# Antibody substitutions against an excisionase family DNA-binding protein

The target is an excisionase family DNA binding domain-containing protein from Thermoanaerobacterium.

Target sequence: MALVYTTKEAAQLLKVDIKTIYKLKDEHKLQAVKVGSKILITEQSINSYLGIIPAKTENEIRLEEENKRLKEKLRQYERHLSQIKDEILKIDIKAV

Starting antibody Fv, each chain numbered sequentially: VH: EVQLQESGPSLVKPSQTLSLTCSVTGDSITSEYWSWIRKFPGNKLEYMGYILSNGNTKYHPSLKSRISITRDTSKNQYYLQLNSVTTEDTATYYCASGPGSVWGAGTTVTVSS VL: DIVLTQSPATLSVTPGDSVSLSCRASQSIEYSLHWYQQKSHESPRLLIKYVDDLESGIPSRFSGSGSGTDFTLSINSVETEDFGMYFCQQTWDEIPTFGGGTKLEIK

In silico complex, binder last:
Amino acid sequence: MALVYTTKEAAQLLKVDIKTIYKLKDEHKLQAVKVGSKILITEQSINSYLGIIPAKTENEIRLEEENKRLKEKLRQYERHLSQIKDEILKIDIKAV
Amino acid sequence: EVQLQESGPSLVKPSQTLSLTCSVTGDSITSEYWSWIRKFPGNKLEYMGYILSNGNTKYHPSLKSRISITRDTSKNQYYLQLNSVTTEDTATYYCASGPGSVWGAGTTVTVSS
Amino acid sequence: DIVLTQSPATLSVTPGDSVSLSCRASQSIEYSLHWYQQKSHESPRLLIKYVDDLESGIPSRFSGSGSGTDFTLSINSVETEDFGMYFCQQTWDEIPTFGGGTKLEIK
Repeated sequence: MALVYTTKEAAQLLKVDIKTIYKLKDEHKLQAVKVGSKILITEQSINSYLGIIPAKTENEIRLEEENKRLKEKLRQYERHLSQIKDEILKIDIKAV
Repeated sequence: EVQLQESGPSLVKPSQTLSLTCSVTGDSITSEYWSWIRKFPGNKLEYMGYILSNGNTKYHPSLKSRISITRDTSKNQYYLQLNSVTTEDTATYYCASGPGSVWGAGTTVTVSS
Repeated sequence: DIVLTQSPATLSVTPGDSVSLSCRASQSIEYSLHWYQQKSHESPRLLIKYVDDLESGIPSRFSGSGSGTDFTLSINSVETEDFGMYFCQQTWDEIPTFGGGTKLEIK
């Protein structure tokens, strides 16, 4: 069983024009691995695009969703803290 | 129809952090990936990075230590933060959908003392 | 990084002329080459995607060709609204890059 496919093989599997594979890769609907001067498409991303999902427990799915949510919130807080730092520096400069 | 609008300061001092906001209308920011691209004086374009629909980010290697792209899905906005700027960061900054399918109007940022 | 080299840097033409703009990649990028136009005081506009796929709303006088490393944007019978900067872009890499641009100007 192949873990990766060429773009031509992926086009044949999905029954689409080869340019469609490059479009789907660019849209991040398929995942690519660069090997030398060639792009290979991961079997996992083809299966995910086709709706073939490996079995996961309900708890694993829930934890993955919560993890994504928390990472996004953390990034938002980091941005806000940087903005607050810059605003404090502006006040200090003016007072001096 | 998808529209993007940049907002933020037009002047930033060296060593400070450049912070820009892109407001997106006509589509959800979770339905596509969103990018920041800048144009230097002299018409050189640089693709700075993007945020995927799942919230993961990818950055230009030369900017990786200084750049942050984040989003707020409740406001349908995404953000650029560029730390420790120098005069070489003076450019017009664009937000864009995907690789450049739709572009904002651009905002010119000057880094100067 | 994949380097895109555009030539010529400046192309001076009279309206009605047909022109070709070159973009050359430092390695094969297969079909992952796109063309943008930027007029003065405007944002870039996508013209052609994946070498030869004309974007909706772009006049048919624009066309693209090439593959691998050598790509061409052709404008059949240049009109006055076509003057401006033209950039190629590759999406082969995870982070896209742009060429240095060709300025199309009135002779």

All structures and binding outcomes here are computer predictions, not measurements.

## Around the target's His28 and Tyr22

Q: What comes of valine in place of H:Tyr33, phenylalanine in place of H:Ser53 and asparagine in place of H:Pro99, one in each heavy-chain CDR?

A: Predicted affinity increases, and this mutant becomes the incumbent, the design to beat. H:Tyr33 lay against Asp26, Glu27 and His28 (unprefixed residues are the target's) and hydrogen-bonded to Asp26's backbone; valine only grazes Glu27 and His28. H:Phe53 adds packing on His28, while H:Asn99 makes no lasting contact. No single substitution can take the credit.

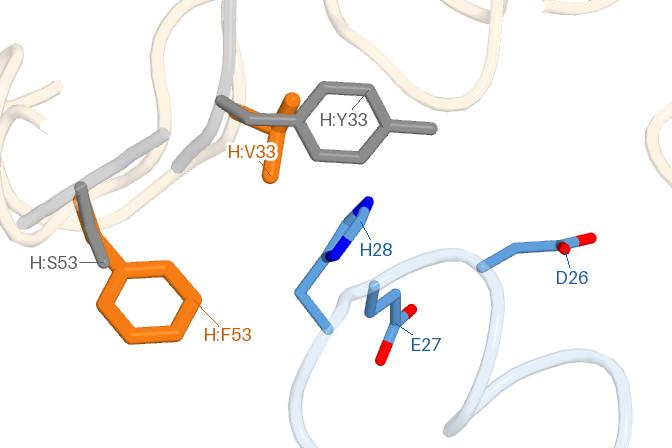
H:Val33 and H:Phe53 near Asp26, Glu27 and His28, with old side chains gray, new ones orange and target residues blue. Each close-up shows one of several predicted models, with close polar atoms joined by dashes; the description keeps to bonds found in a majority of the models.

Q: How does leucine in place of L:Glu30, in CDR-L1, fare?

A: The modelled interaction gets much weaker. Glutamate rests against Tyr22 and hydrogen-bonds to it, whereas the mutant has no reliable pose. Leucine offers bulk but cannot form that bond, which may explain the loss.

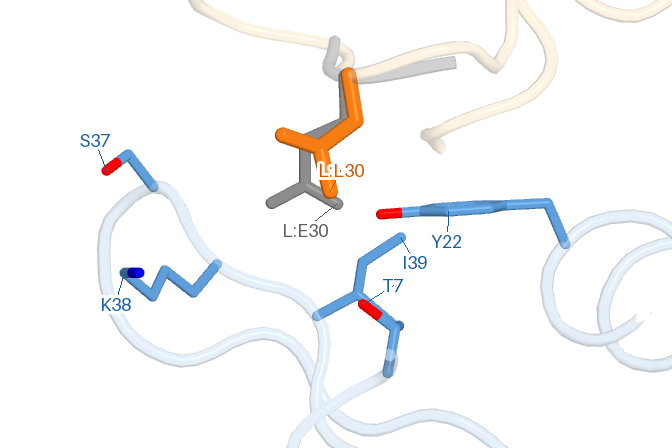
Leucine in place of L:Glu30, overlaid on the earlier pose near Tyr22 and Ser37 to Ile39.

Q: What about asparagine in place of H:Leu52 and glutamine in place of H:Asn56, both in CDR-H2, with valine in place of L:Asp52 in CDR-L2?

A: The set is predicted to weaken binding. H:Leu52's packing on His28 and L:Asp52's salt bridge to Lys19 disappear, while H:56 stays out of contact. The pose shifts, bringing H:Val33 against His28 but breaking the hydrogen bonds from H:Tyr50 to His28 and from L:Tyr50's backbone to Lys19. Any of these losses could contribute.

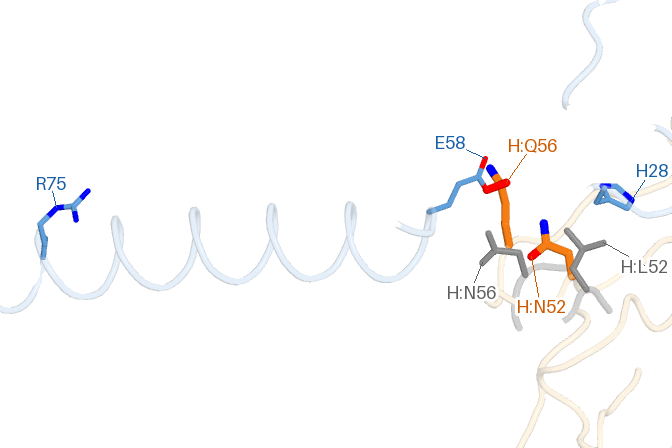
H:Asn52 and H:Gln56 with the target's His28, Glu58 and Arg75.

## The Ile18 to Asp26 face and the Arg75 edge

Q: What follows from histidine in place of L:Tyr31 and glycine in place of L:Ser32, in CDR-L1, plus aspartate in place of L:Tyr50 in CDR-L2?

A: This is computed to be highly unfavorable. L:Tyr31 covers Ile18, Lys19 and Tyr22, and L:Ser32 brushes Tyr22. L:Tyr50 lies along Lys19, Tyr22 and Lys23 and hydrogen-bonds to Asp26. The mutant finds no dependable pose, plausibly because it gives up broad aromatic packing and puts a negative charge near Asp26.

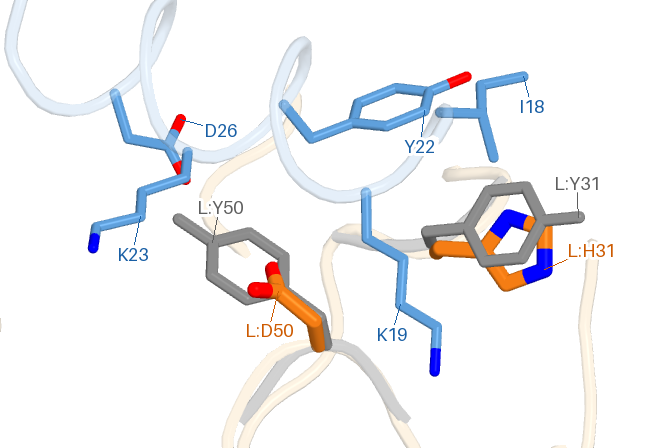
L:Asp50 and L:His31, overlaid on the earlier pose beside Ile18, Lys19, Tyr22, Lys23 and Asp26.

Q: What happens with glutamine in place of L:Thr91, in CDR-L3?

A: Predicted affinity decreases sharply. Threonine hydrogen-bonds to Asp26 and, through its backbone, to Lys25. Glutamine is polar too, but its longer side chain may not suit that geometry, and no convincing pose emerges.

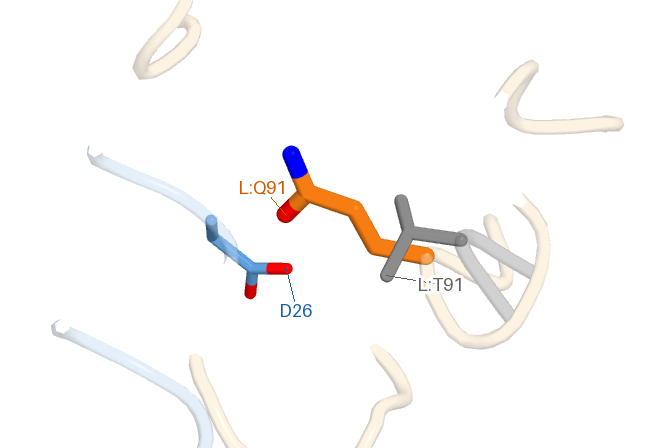
Glutamine in place of L:Thr91, beside Asp26.

Q: And glutamine in place of H:Thr57, in CDR-H2?

A: Predicted affinity is essentially unchanged, so the incumbent stays. Threonine only skims Arg75 and glutamine makes no persistent contact, suggesting little is at stake here.

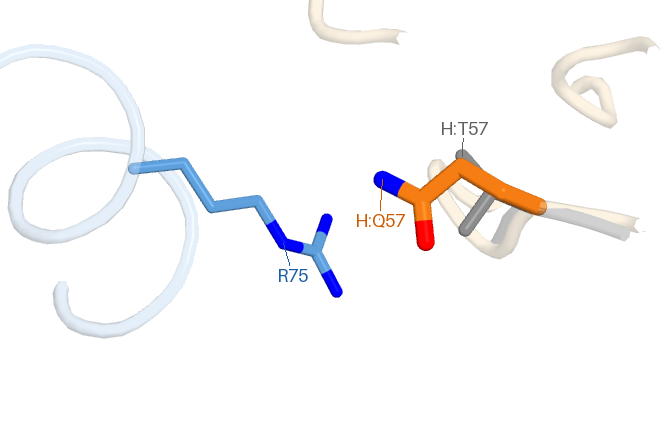
Glutamine in place of H:Thr57, with Arg75.

Q: How does alanine in place of L:Thr91 compare with the incumbent?

A: It is expected to be a much weaker binder. Alanine lacks the hydroxyl that bonds to Asp26, and the pose is again uncertain. Taken with glutamine, this suggests the position needs both a compact shape and a hydrogen-bond donor.

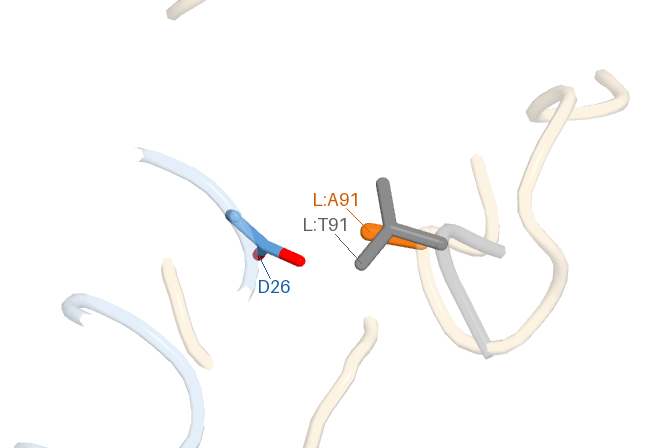
Alanine in place of L:Thr91, beside Asp26.

Q: What does asparagine in place of L:Tyr31 do?

A: It is predicted to weaken binding greatly. Asparagine still meets Tyr22 but loses tyrosine's packing on Ile18 and Lys19. A short, polar side chain seems a poor cover for this patch of helix.

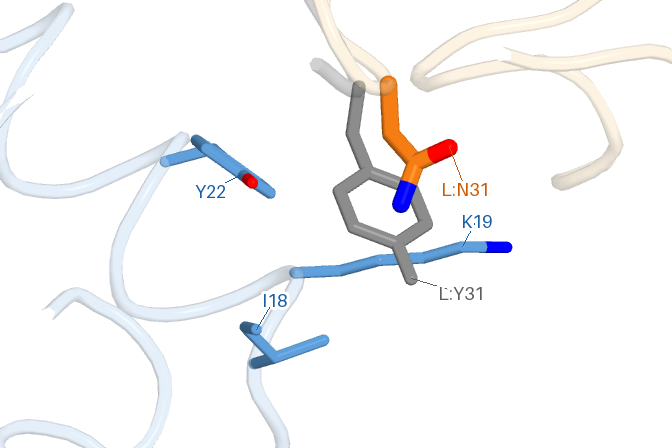
Asparagine in place of L:Tyr31, with Ile18, Lys19 and Tyr22.

Q: What is the effect of glycine in place of L:Asp53, in CDR-L2?

A: The modelled interaction gets weaker. Aspartate forms a salt bridge with Lys19, and glycine has no side chain to replace it. The charge pairing probably matters, though added loop flexibility could also play a part.

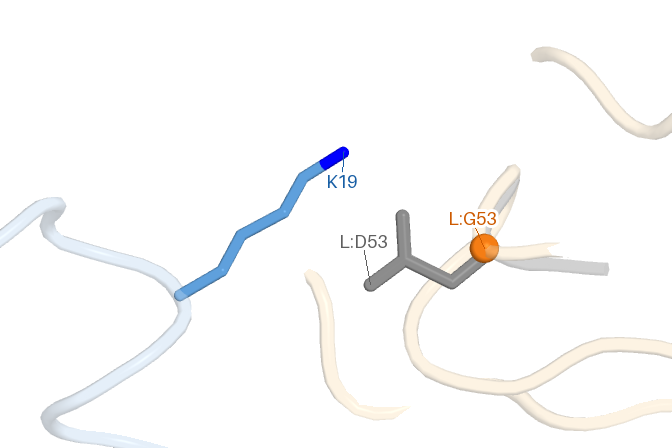
Glycine in place of L:Asp53, near Lys19.

## CDR-H2 and the light-chain loops

Q: How about leucine in place of H:Phe53?

A: The substitution is computed to be roughly neutral and is not kept. Phenylalanine packs against His28, while leucine has no stable contact, so that packing appears dispensable.

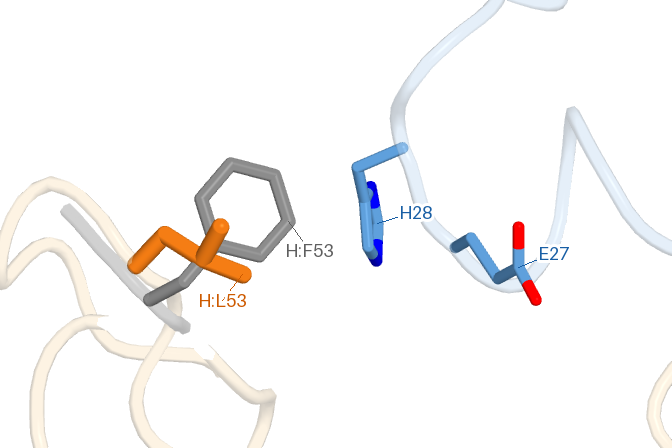
Leucine in place of H:Phe53, with Glu27 and His28.

Q: What results from arginine in place of L:Tyr31?

A: Predicted affinity decreases steeply. Tyrosine's fit over Ile18, Lys19 and Tyr22 gives way to an unreliable pose. Arginine has reach, but its positive charge probably sits badly beside Lys19.

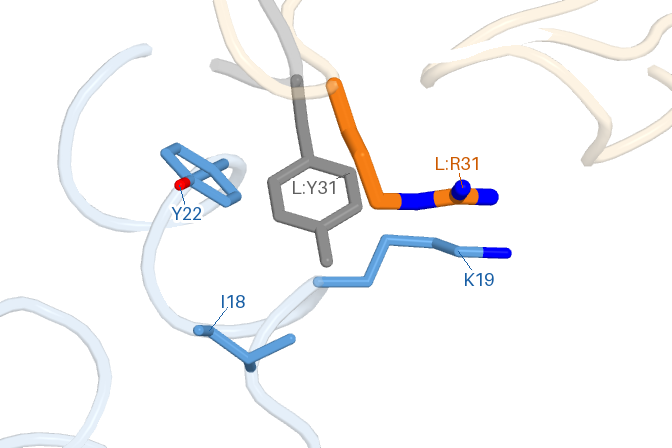
Arginine in place of L:Tyr31, with Ile18, Lys19 and Tyr22.

Q: What comes of aspartate in place of H:Gly55 in CDR-H2, alanine in place of L:Tyr50, and serine in place of L:Asp93 in CDR-L3?

A: The combination is computed to be very unfavorable. H:Gly55 grazes Glu72, which could repel an aspartate. Alanine removes L:Tyr50's ring and its bond to Asp26, and serine cannot keep L:Asp93's salt bridge to Lys34. With no trustworthy pose and several substitutions at once, the cause stays open.

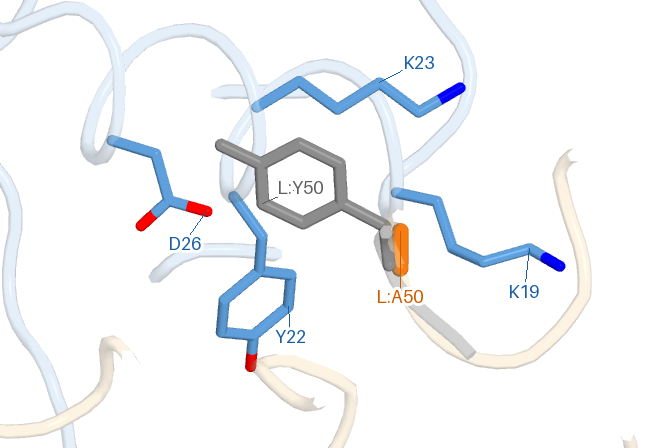
Alanine in place of L:Tyr50, with Lys19, Tyr22, Lys23 and Asp26.

Q: And methionine in place of L:Tyr31?

A: The modelled interaction is about as strong as before, and the incumbent keeps its tyrosine. Methionine loses Ile18 but still lies against Lys19 and Tyr22. Set beside asparagine and arginine, it suggests that uncharged, largely nonpolar bulk matters more here than an aromatic ring.

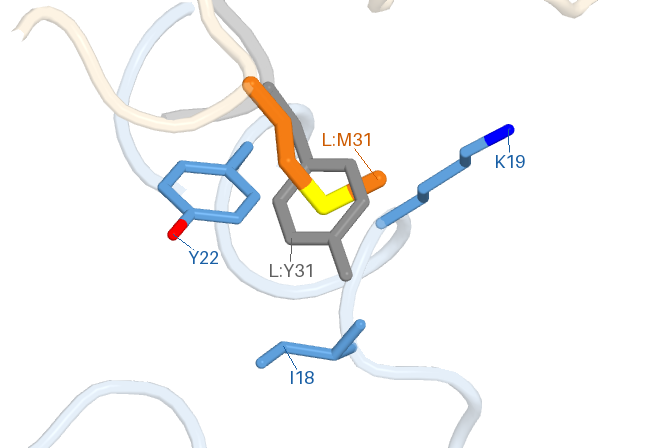
Methionine in place of L:Tyr31, with Ile18, Lys19 and Tyr22.

Q: How does arginine in place of L:Glu30 fare?

A: This mutant is expected to be a far weaker binder. Glutamate's contact with Tyr22 is replaced by no credible pose. Neither leucine nor arginine can accept a side-chain hydrogen bond, and arginine also adds positive charge near a lysine-rich surface.

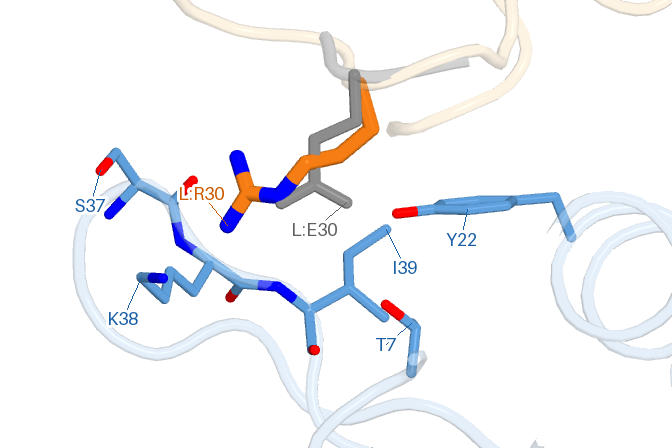
Arginine in place of L:Glu30, overlaid on the earlier pose near Tyr22 and Ser37 to Ile39.

## CDR-L2 and CDR-H3

Q: What happens with isoleucine in place of L:Val51, in CDR-L2?

A: It is predicted to strengthen binding and becomes the incumbent. Neither residue holds a contact with the target, so contacts do not explain the gain. Isoleucine might steady the loop between L:Tyr50 and L:Asp52, but that is conjecture.

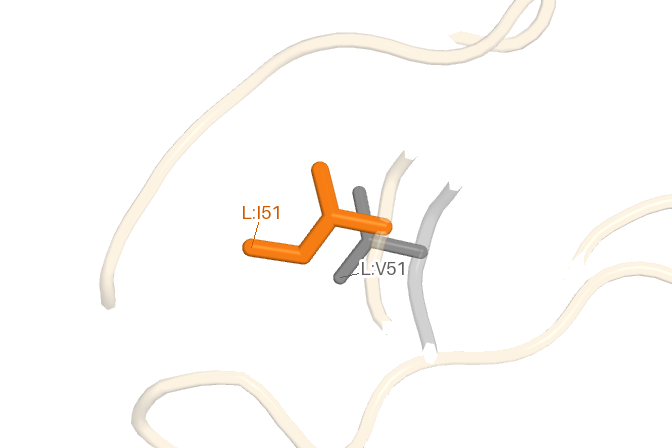
Isoleucine in place of L:Val51, with no target residue near enough to draw.

Q: What about proline in place of H:Gly100, in CDR-H3?

A: Predicted affinity increases, and the substitution is kept. Neither residue engages the target directly, but the pose shifts. H:Asn99 now packs against Asp26, H:Thr70 meets Arg75 and L:Trp92's backbone bonds to Lys25, while H:Phe53 leaves His28. Proline may stiffen the loop in a shape that suits this arrangement.

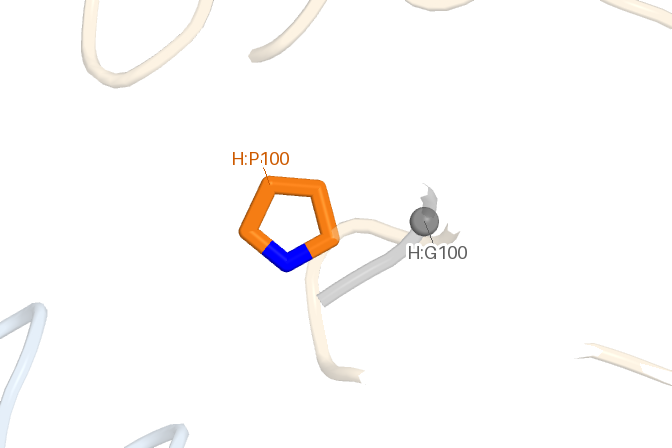
Proline in place of H:Gly100, with the old binder overlaid on the new pose and no target residue near enough to draw.

## The whole interface

This last mutant is the best overall, carrying H:Val33, H:Phe53, H:Asn99, H:Pro100 and L:Ile51. It has a confidently modelled interface and is expected to be a much stronger binder than the starting antibody.

Its sequences: VH: EVQLQESGPSLVKPSQTLSLTCSVTGDSITSEVWSWIRKFPGNKLEYMGYILFNGNTKYHPSLKSRISITRDTSKNQYYLQLNSVTTEDTATYYCASGNPSVWGAGTTVTVSS VL: DIVLTQSPATLSVTPGDSVSLSCRASQSIEYSLHWYQQKSHESPRLLIKYIDDLESGIPSRFSGSGSGTDFTLSINSVETEDFGMYFCQQTWDEIPTFGGGTKLEIK

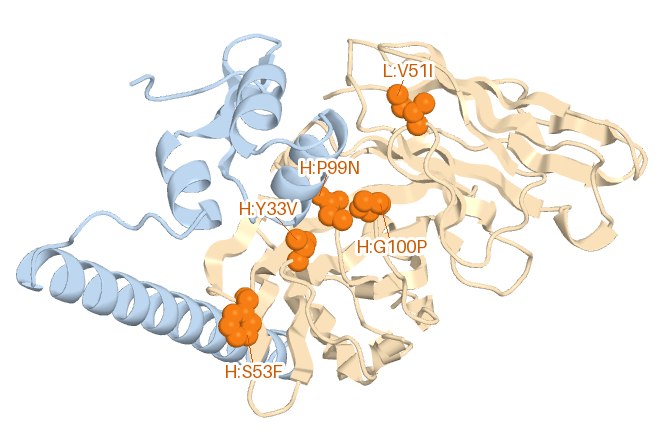
The final complex, with the target pale blue, the binder pale orange and side chains that differ from the start as orange spheres.

The predictions favor keeping the light chain's hold on the Ile18 to Asp26 face. That means a hydrogen-bond acceptor at L:30 for Tyr22, tyrosine or methionine at L:31, and threonine at L:91 for Asp26. They also favor an acid at L:53, which ends up pairing with Lys19 and Lys23.

L:Tyr50, L:Asp52 and L:Asp93 look worth keeping, though they change only in combinations. L:Trp92, resting on Lys34 and Ser37 to Ile39, is untested. So are the heavy framework's contacts between Arg75 and Asp86. H:Tyr50 and H:Leu52 supply packing on His28, while H:53 and H:57 tolerate the substitutions tried.

The models reward isoleucine at L:51 and proline at H:100, both just outside the contact surface. They disfavor arginine at L:30 or L:31, a short polar residue at L:31, and the loss of polar partners for Lys19, Tyr22 and Asp26 on the light chain.